# Side-chain replacements in a minibinder against YwqK

The target was YwqK, the antitoxin component of the YwqJK toxin-antitoxin module from Runella.

Target sequence: MLIFVGLLGCQPAQISIPDKVIEVAKNDSAFRFQNGLLLYKNEPFSGYILVRFPSQKIHSKEGYWQGRAEGIHRKWYENGQLAEQRTYHSNHKNGLHKGWWPNGIPKFDYRFSEDVATGTHHEWFENGQMYSLSTYNNEGQPEGKQQMWYVDGQIKANYVIQNGRRFGLLGAKGCMGENERETTSIKI

Starting minibinder: SDEEAFFRFVERMLRHSDGDGLRRLGRALLHFMFDHARGDDDDLDRALIRFQSARARFRGDSDDDDDNRAFRRAIRSLAQALRAALQSQ

The predicted pose of the binder on its target:
């Protein structure tokens, strides 16, 4: 007698990470990685791992299920601002991966399926202006619109990739020195 | 030259960076490429596309992973193709 209540529309089983939170600095010798699994006292760990700055402010909180990275992983700057929020499923990047500058301005916005980039990825300068837009197909290959900007918002690159070929300008005003740049000292 | 200094910087950072450091290096390389490269160059375009594909797969959490090693190779290959393209201009 086999019961498959979860076959209603083929929904995956829900994973619920236990509320167990372990600080790494106080339990360093109890943790180890083996064959891609996080072990706690020699058993695959389920729960959250917490790391703090020396100031005791939270540095990171990362979830695990049966030794594999799972759910939402967060990192903070020491000033308390959220620095990264990433989503994992069974050790793989899966879903939204976002980052922020220390002042709270968006830094990046990525999307993944099983570690493979998909959709449109964005990156921003610390002043809030976008500096990169990259588009990927579901195979993780660059496909479609690709754009980059200078820190003042002028276009730097605007091209399209189709079937492994690039179409369009390599860069805006790519001929003369009118687009003078401080490019060797980029803070990204 | 500024270009030669940049390529020495790329090699130094490849030896000393991982994770987010490699991602930042890749962005700096793209930024430099679009500031300096002119015209069409098939070798550079192929290197660019391979670089973007490798970047998409890059996890940054282990140097032993095939995708992470591929990203390091892609950065070096793009830098080499760019250097050659700039020297032929």
């Amino acid at each position: 007698m086999l019961i498959f209540v979860g076959l209603l529309g083929c929904q995956p089983a829900q994973i619920s990470i236990p509320d167990k939170v372990i600080e790494v600095a106080k339990n360093d010798s109890a943790f180890r990685f083996q064959n891609g699994l996080l072990l706690y006292k020699n058993e695959p760990f389920s729960g959250y791992i917490l790391v703090r700055f020396p100031s005791q402010k939270i540095h990171s909180k990362e979830g695990y299920w049966q030794g594999r990275a799972e759910g939402i992983h967060r990192k903070w700057y020491e000033n308390g601002q959220l620095a990264e929020q990433r989503t994992y499923h069974s050790n793989h990047k899966n879903g939204l991966h976002k980052g922020w500058w220390p002042n709270g301005i968006p830094k990046f916005d990525y999307r993944f399926s099983e570690d493979v980039a998909t959709g449109t990825h964005h990156e921003w300068f610390e002043n809030g202006q976008m500096y990169s837009l990259s588009t990927y197909n579901n195979e993780g290959q660059p496909e479609g619109k690709q754009q980059m900007w200078y820190v003042d918002g002028q276009i730097k690159a605007n091209y399209v990739i189709q079937n492994g070929r690039r179409f369009g300008l390599l860069g805006a005003k790519g001929c003369m020195g009118e687009n003078e740049r401080e490019t060797t000292s980029i803070k990204i | 030259s500024d270009e030669e200094a940049f390529f020495r910087f790329v090699e130094r950072m490849l030896r000393h960076s991982d994770g987010d450091g490699l991602r930042r290096l890749g962005r700096a390389l793209l930024h430099f490429m679009f500031d300096h490269a002119r015209g069409d160059d098939d070798d550079l375009d192929r290197a660019l596309i391979r670089f973007q594909s490798a970047r998409a797969r890059f996890r940054g959490d282990s140097d032993d992973d095939d995708d992470n090693r591929a990203f390091r190779r892609a950065i070096r290959s793009l830098a080499q193709a760019l250097r050659a393209a700039l020297q032929s201009q």

All structures and binding outcomes described here were predicted by computer; none was measured experimentally.

## D45E

The first replacement lengthened binder D45 in helix 3, which lay against target R166 and formed a salt bridge with it. The modelled interface deteriorated sharply, and the starting design was retained. The mutant could not be placed reliably on the target. Since glutamate preserves the charge, the site probably depended on the shorter reach of aspartate.

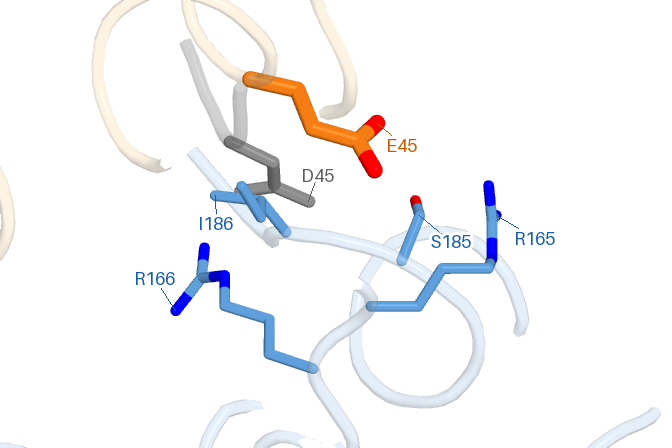
D45E, with the old side chain in gray, the new one in orange, and target R165, R166, S185 and I186 in blue. The close-ups each come from a single predicted structure, whose polar contacts are dashed; the text follows the consensus of the predictions, so the two can differ.

## H31N

Binder H31 in helix 2, exchanged here for asparagine, had touched target M148, K156 and T183 and hydrogen-bonded to K156. The mutant was superior by the score and became the best design so far. N31 hydrogen-bonded to target Y131 and K156 and rested against Y131, suggesting that a compact amide suited these polar groups better than a ring. Elsewhere, binder R38 met target C175, while binder R55 lost a hydrogen bond to target S134.

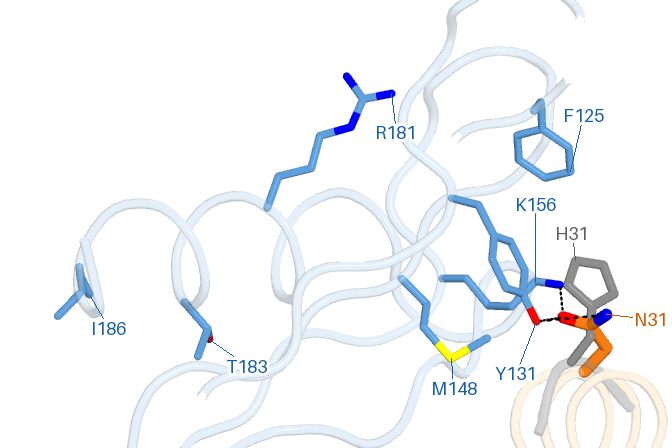
H31N among target residues including Y131, M148, K156 and T183.

## R38E

With N31 in place, the charge was reversed at binder R38, the loop residue lying against target C175. The score hardly moved, and arginine stayed. E38 formed a salt bridge with target K173, and binder I49 reached target P142. An ion pair on a loop may gain little over interaction with water.

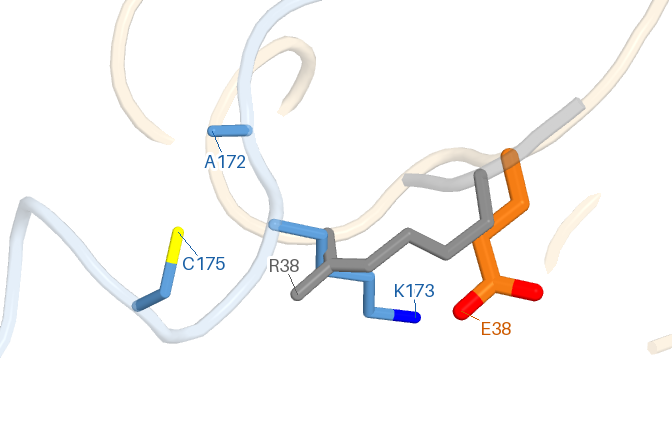
R38E beside target A172, K173 and C175.

## R12H

Histidine replaced binder R12, a helix 1 residue without lasting target contact. The mutant was level with the best design so far and was set aside. H12 also stayed clear of the target, which probably explains the result, although binder R38 lost touch with target C175.

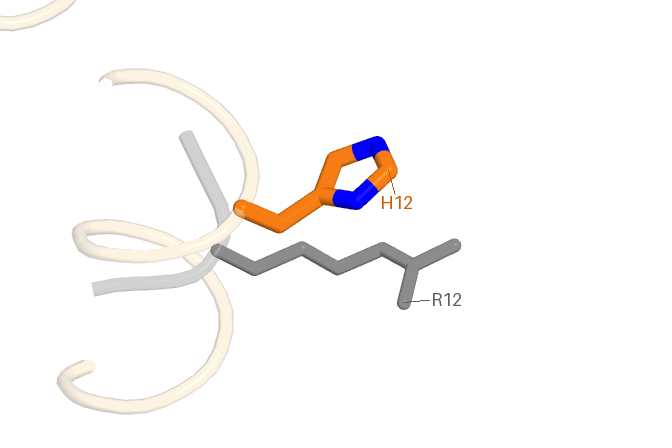
R12H, with no target residue near enough to show.

## R59L

Binder R59 in helix 3 lay against target D115 in a salt bridge and was changed to leucine. The modelled interface improved, and L59 was carried forward with N31.

The binder settled into a shifted pose, with L59 against target Y110 and its backbone hydrogen-bonded to target R86. Binder I49 exchanged target R165 for P142, and binder S53 hydrogen-bonded to the backbone of target G140. Binder R38 left target C175, while binder R23 traded one like-charged neighbour, target K93, for another, K107. Leucine against an aromatic ring is a plausible source of the gain, though the repositioning may have mattered as much.

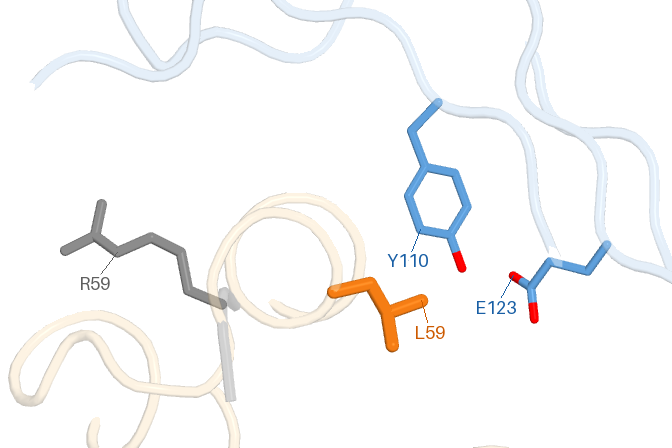
R59L near target Y110 and E123, with the old binder superimposed on the new pose.

## R38E again

Glutamate was tried once more at binder R38, which now had no persistent target partner. The modelled interface was essentially unchanged in quality, and the replacement was not kept. E38 again paired with target K173, so this salt bridge appeared to offer little in either pose.

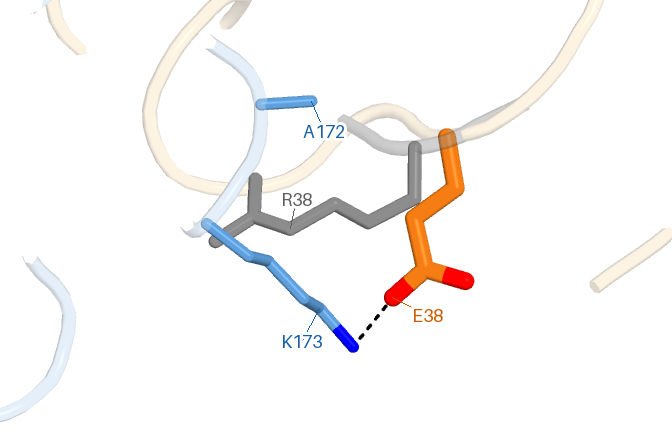
R38E next to target A172 and K173.

## S62P

Binder S62, a loop residue that made no regular contact with the target, became proline. By the score this mutant was superior, and P62 joined N31 and L59 in the best design so far. The proline only grazed target R86, too little to explain the gain. Its ring restricts the backbone and may have steadied the loop following helix 3.

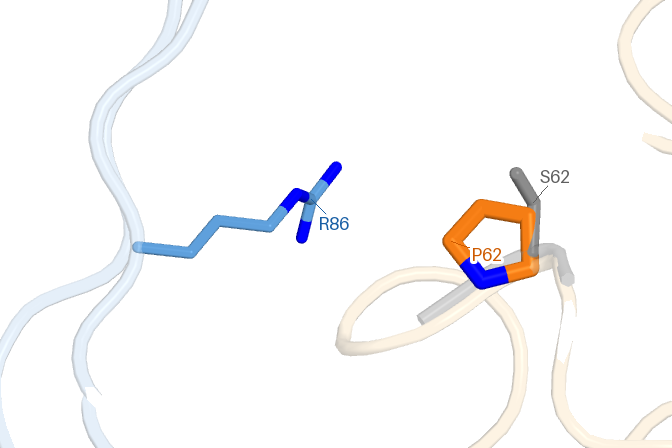
S62P near target R86.

## S88A

Alanine took the place of binder S88 in helix 4, which did not engage the target. The result was a near tie, and serine remained. A88 found no partner either, so the hydroxyl was probably irrelevant to recognition.

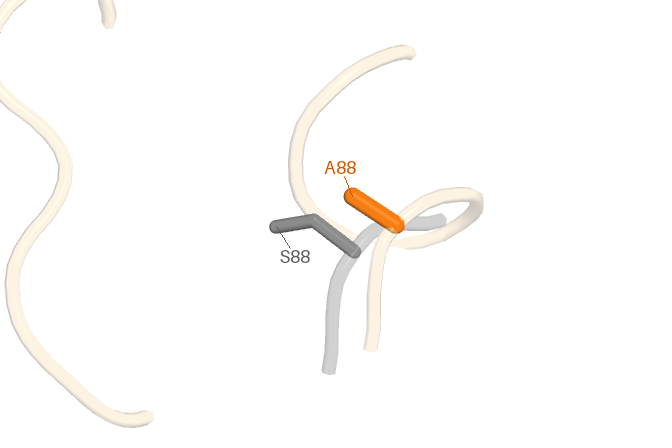
S88A, with no target residue within drawing range.

## D40E

Binder D40, a loop residue that by now rested on target K173, was lengthened to glutamate. The modelled interface neither improved nor deteriorated appreciably, and aspartate was retained. E40 held no lasting contact, suggesting that the touch on K173 contributed little.

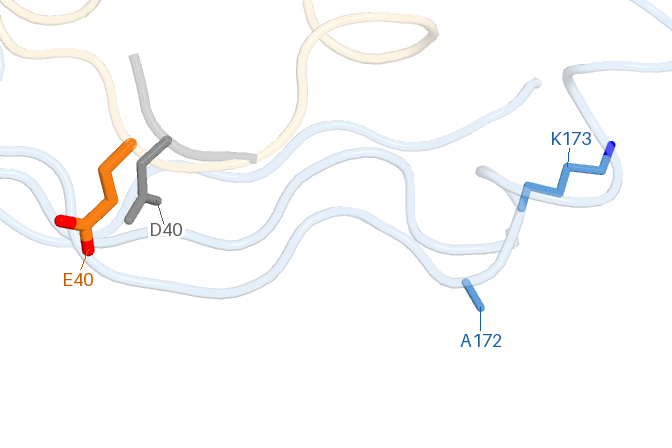
D40E beside target A172 and K173.

## R55L

In helix 3, binder R55 now formed a salt bridge with target E123, and leucine was substituted for it. The mutant was inferior by the score and was discarded.

L55 had no stable partner, and the pose shifted. Binder N31 no longer lay against target Y131, and binder D35 lost its salt bridge to target K156. In exchange, binder D40 paired with target R166, binder Q52 hydrogen-bonded to target Q146 and Y159, and binder R23 moved away from the like charge of target K107. These gains apparently could not offset the lost ion pair and the disturbance along helix 2.

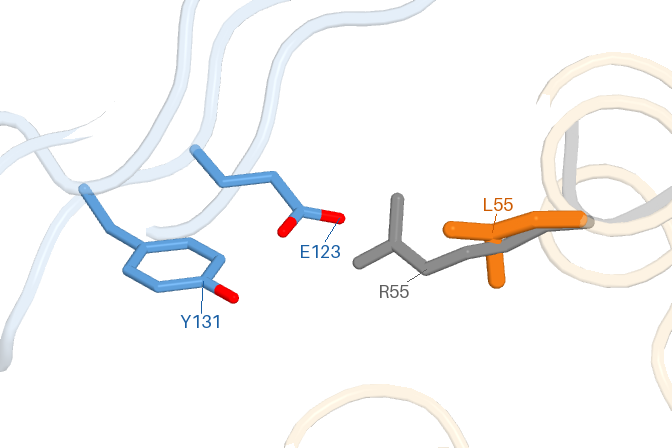
R55L with target E123 and Y131.

## A37F

Binder A37, a loop residue with no sustained target contact, was enlarged to phenylalanine. The mutant scored on a par with the best design so far and was not adopted. F37 merely brushed target R166, although the backbone of binder G39 hydrogen-bonded to that residue and binder R38 met target L170. The ring seemed to find no pocket to fill.

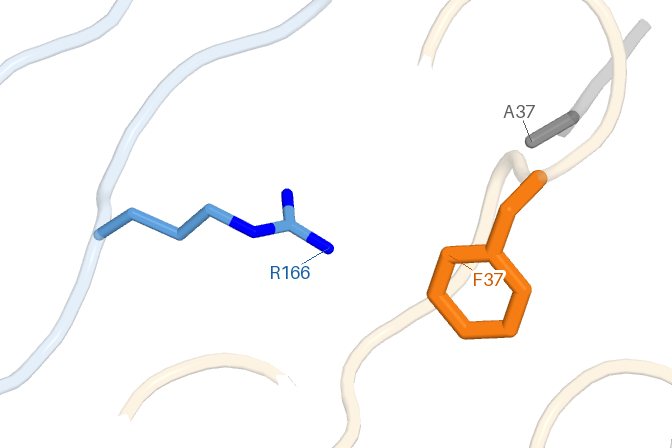
A37F near target R166.

## D40W

Tryptophan was next placed at binder D40, the neighbour of target K173. No clear difference in the score followed, so D40 stayed. W40 lay against target R166 and L170, and binder Q52 gained a hydrogen bond to target Y159. The large ring may have remained too exposed to bring a net benefit.

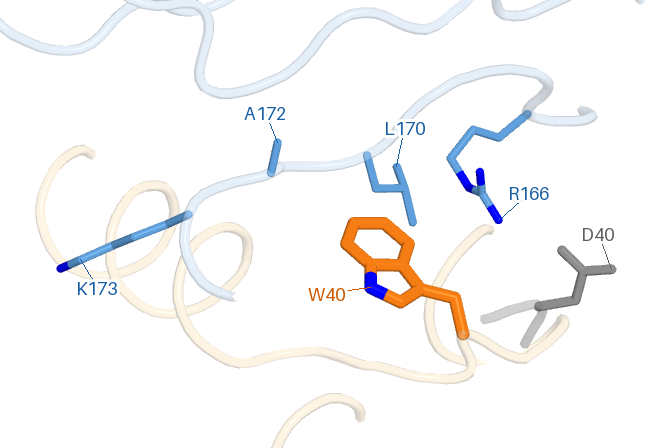
W40 replacing D40 among target R166, L170, A172 and K173.

## L48F

Binder L48 in helix 3, in contact with target Y159, became phenylalanine. The modelled interface held about level, and leucine was kept. F48 touched target Y159 and R166, and binder D45 hydrogen-bonded to the R166 backbone. However, binder L30 left target M148 and binder D35 lost a hydrogen bond to target Y150, so losses on helix 2 may have cancelled gains on helix 3.

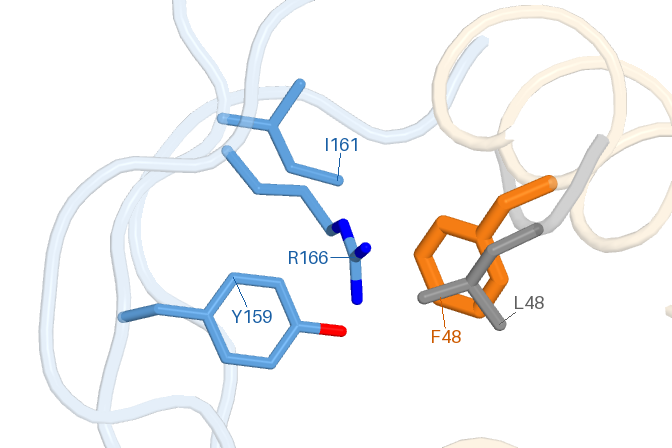
L48F with target Y159, I161 and R166.

## D40P

Proline replaced binder D40, still resting against target K173. This mutant was comparable by the score and was not carried forward. P40 did not engage the target, and stiffening the loop here seemed to bring no advantage.

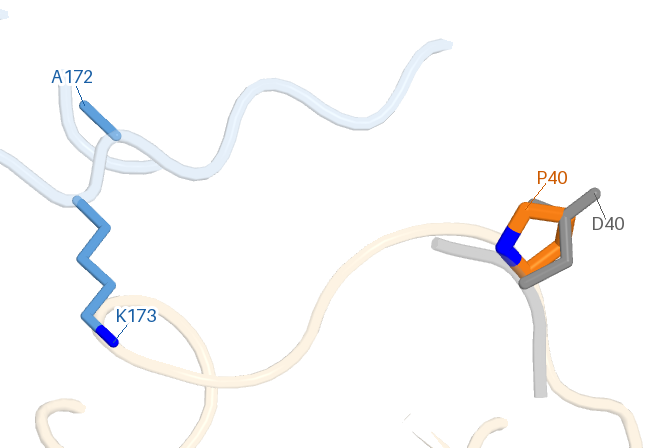
D40P next to target A172 and K173.

## R55K

Binder R55, the salt-bridge partner of target E123, was exchanged for lysine. The modelled interface deteriorated, and arginine was retained. K55 scarcely reached E123. As with leucine, binder N31 lost its packing against target Y131 and binder D35 its salt bridge to target K156, while binder D40 and Q52 gained the same polar contacts. Positive charge alone thus seemed insufficient; the position probably required the length and broad guanidinium group of arginine.

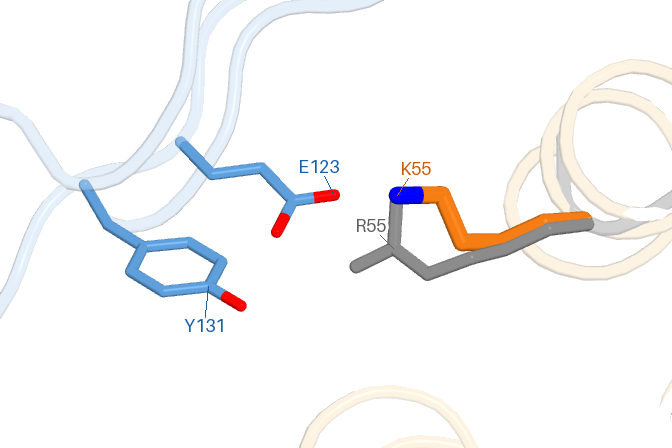
R55K with target E123 and Y131.

## The final design and what the target favored

The best design overall combined H31N, R59L and S62P. It was far superior to the start by the score, and its interface was predicted with confidence.

Final minibinder: SDEEAFFRFVERMLRHSDGDGLRRLGRALLNFMFDHARGDDDDLDRALIRFQSARARFLGDPDDDDDNRAFRRAIRSLAQALRAALQSQ

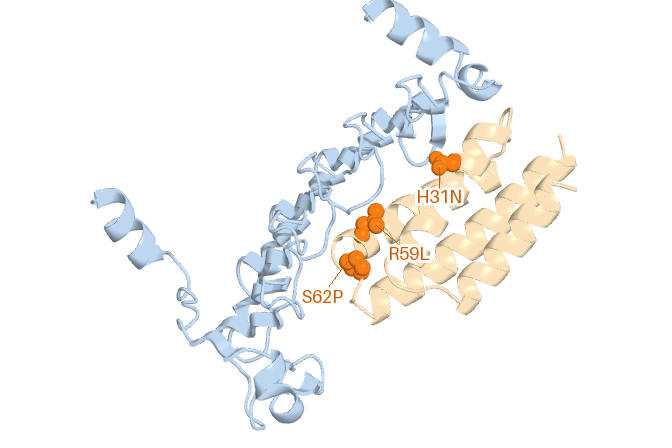
The final complex, with the target in pale blue, the binder in pale orange and the side chains that differ from the start as orange spheres.

The predictions favored an interface carried by binder helices 2 and 3. Nonpolar L30, F34, L48 and I49 covered a target surface including P142, M148, Y159 and I161, although only L48 among them was varied. Around this patch, the preferred binder residues were a small amide at 31 for target Y131, a short acid at 45 for target R166, arginine at 55 for target E123 and leucine at 59 for target Y110, followed by proline at loop position 62.

The predictions argued against lengthening binder D45 or shortening R55, even with the charge preserved. They gave no reward for new ion pairs, bulk or rigidity as tried in the binder loop spanning 37 to 40, or for the replacements at 12 and 88, away from the interface.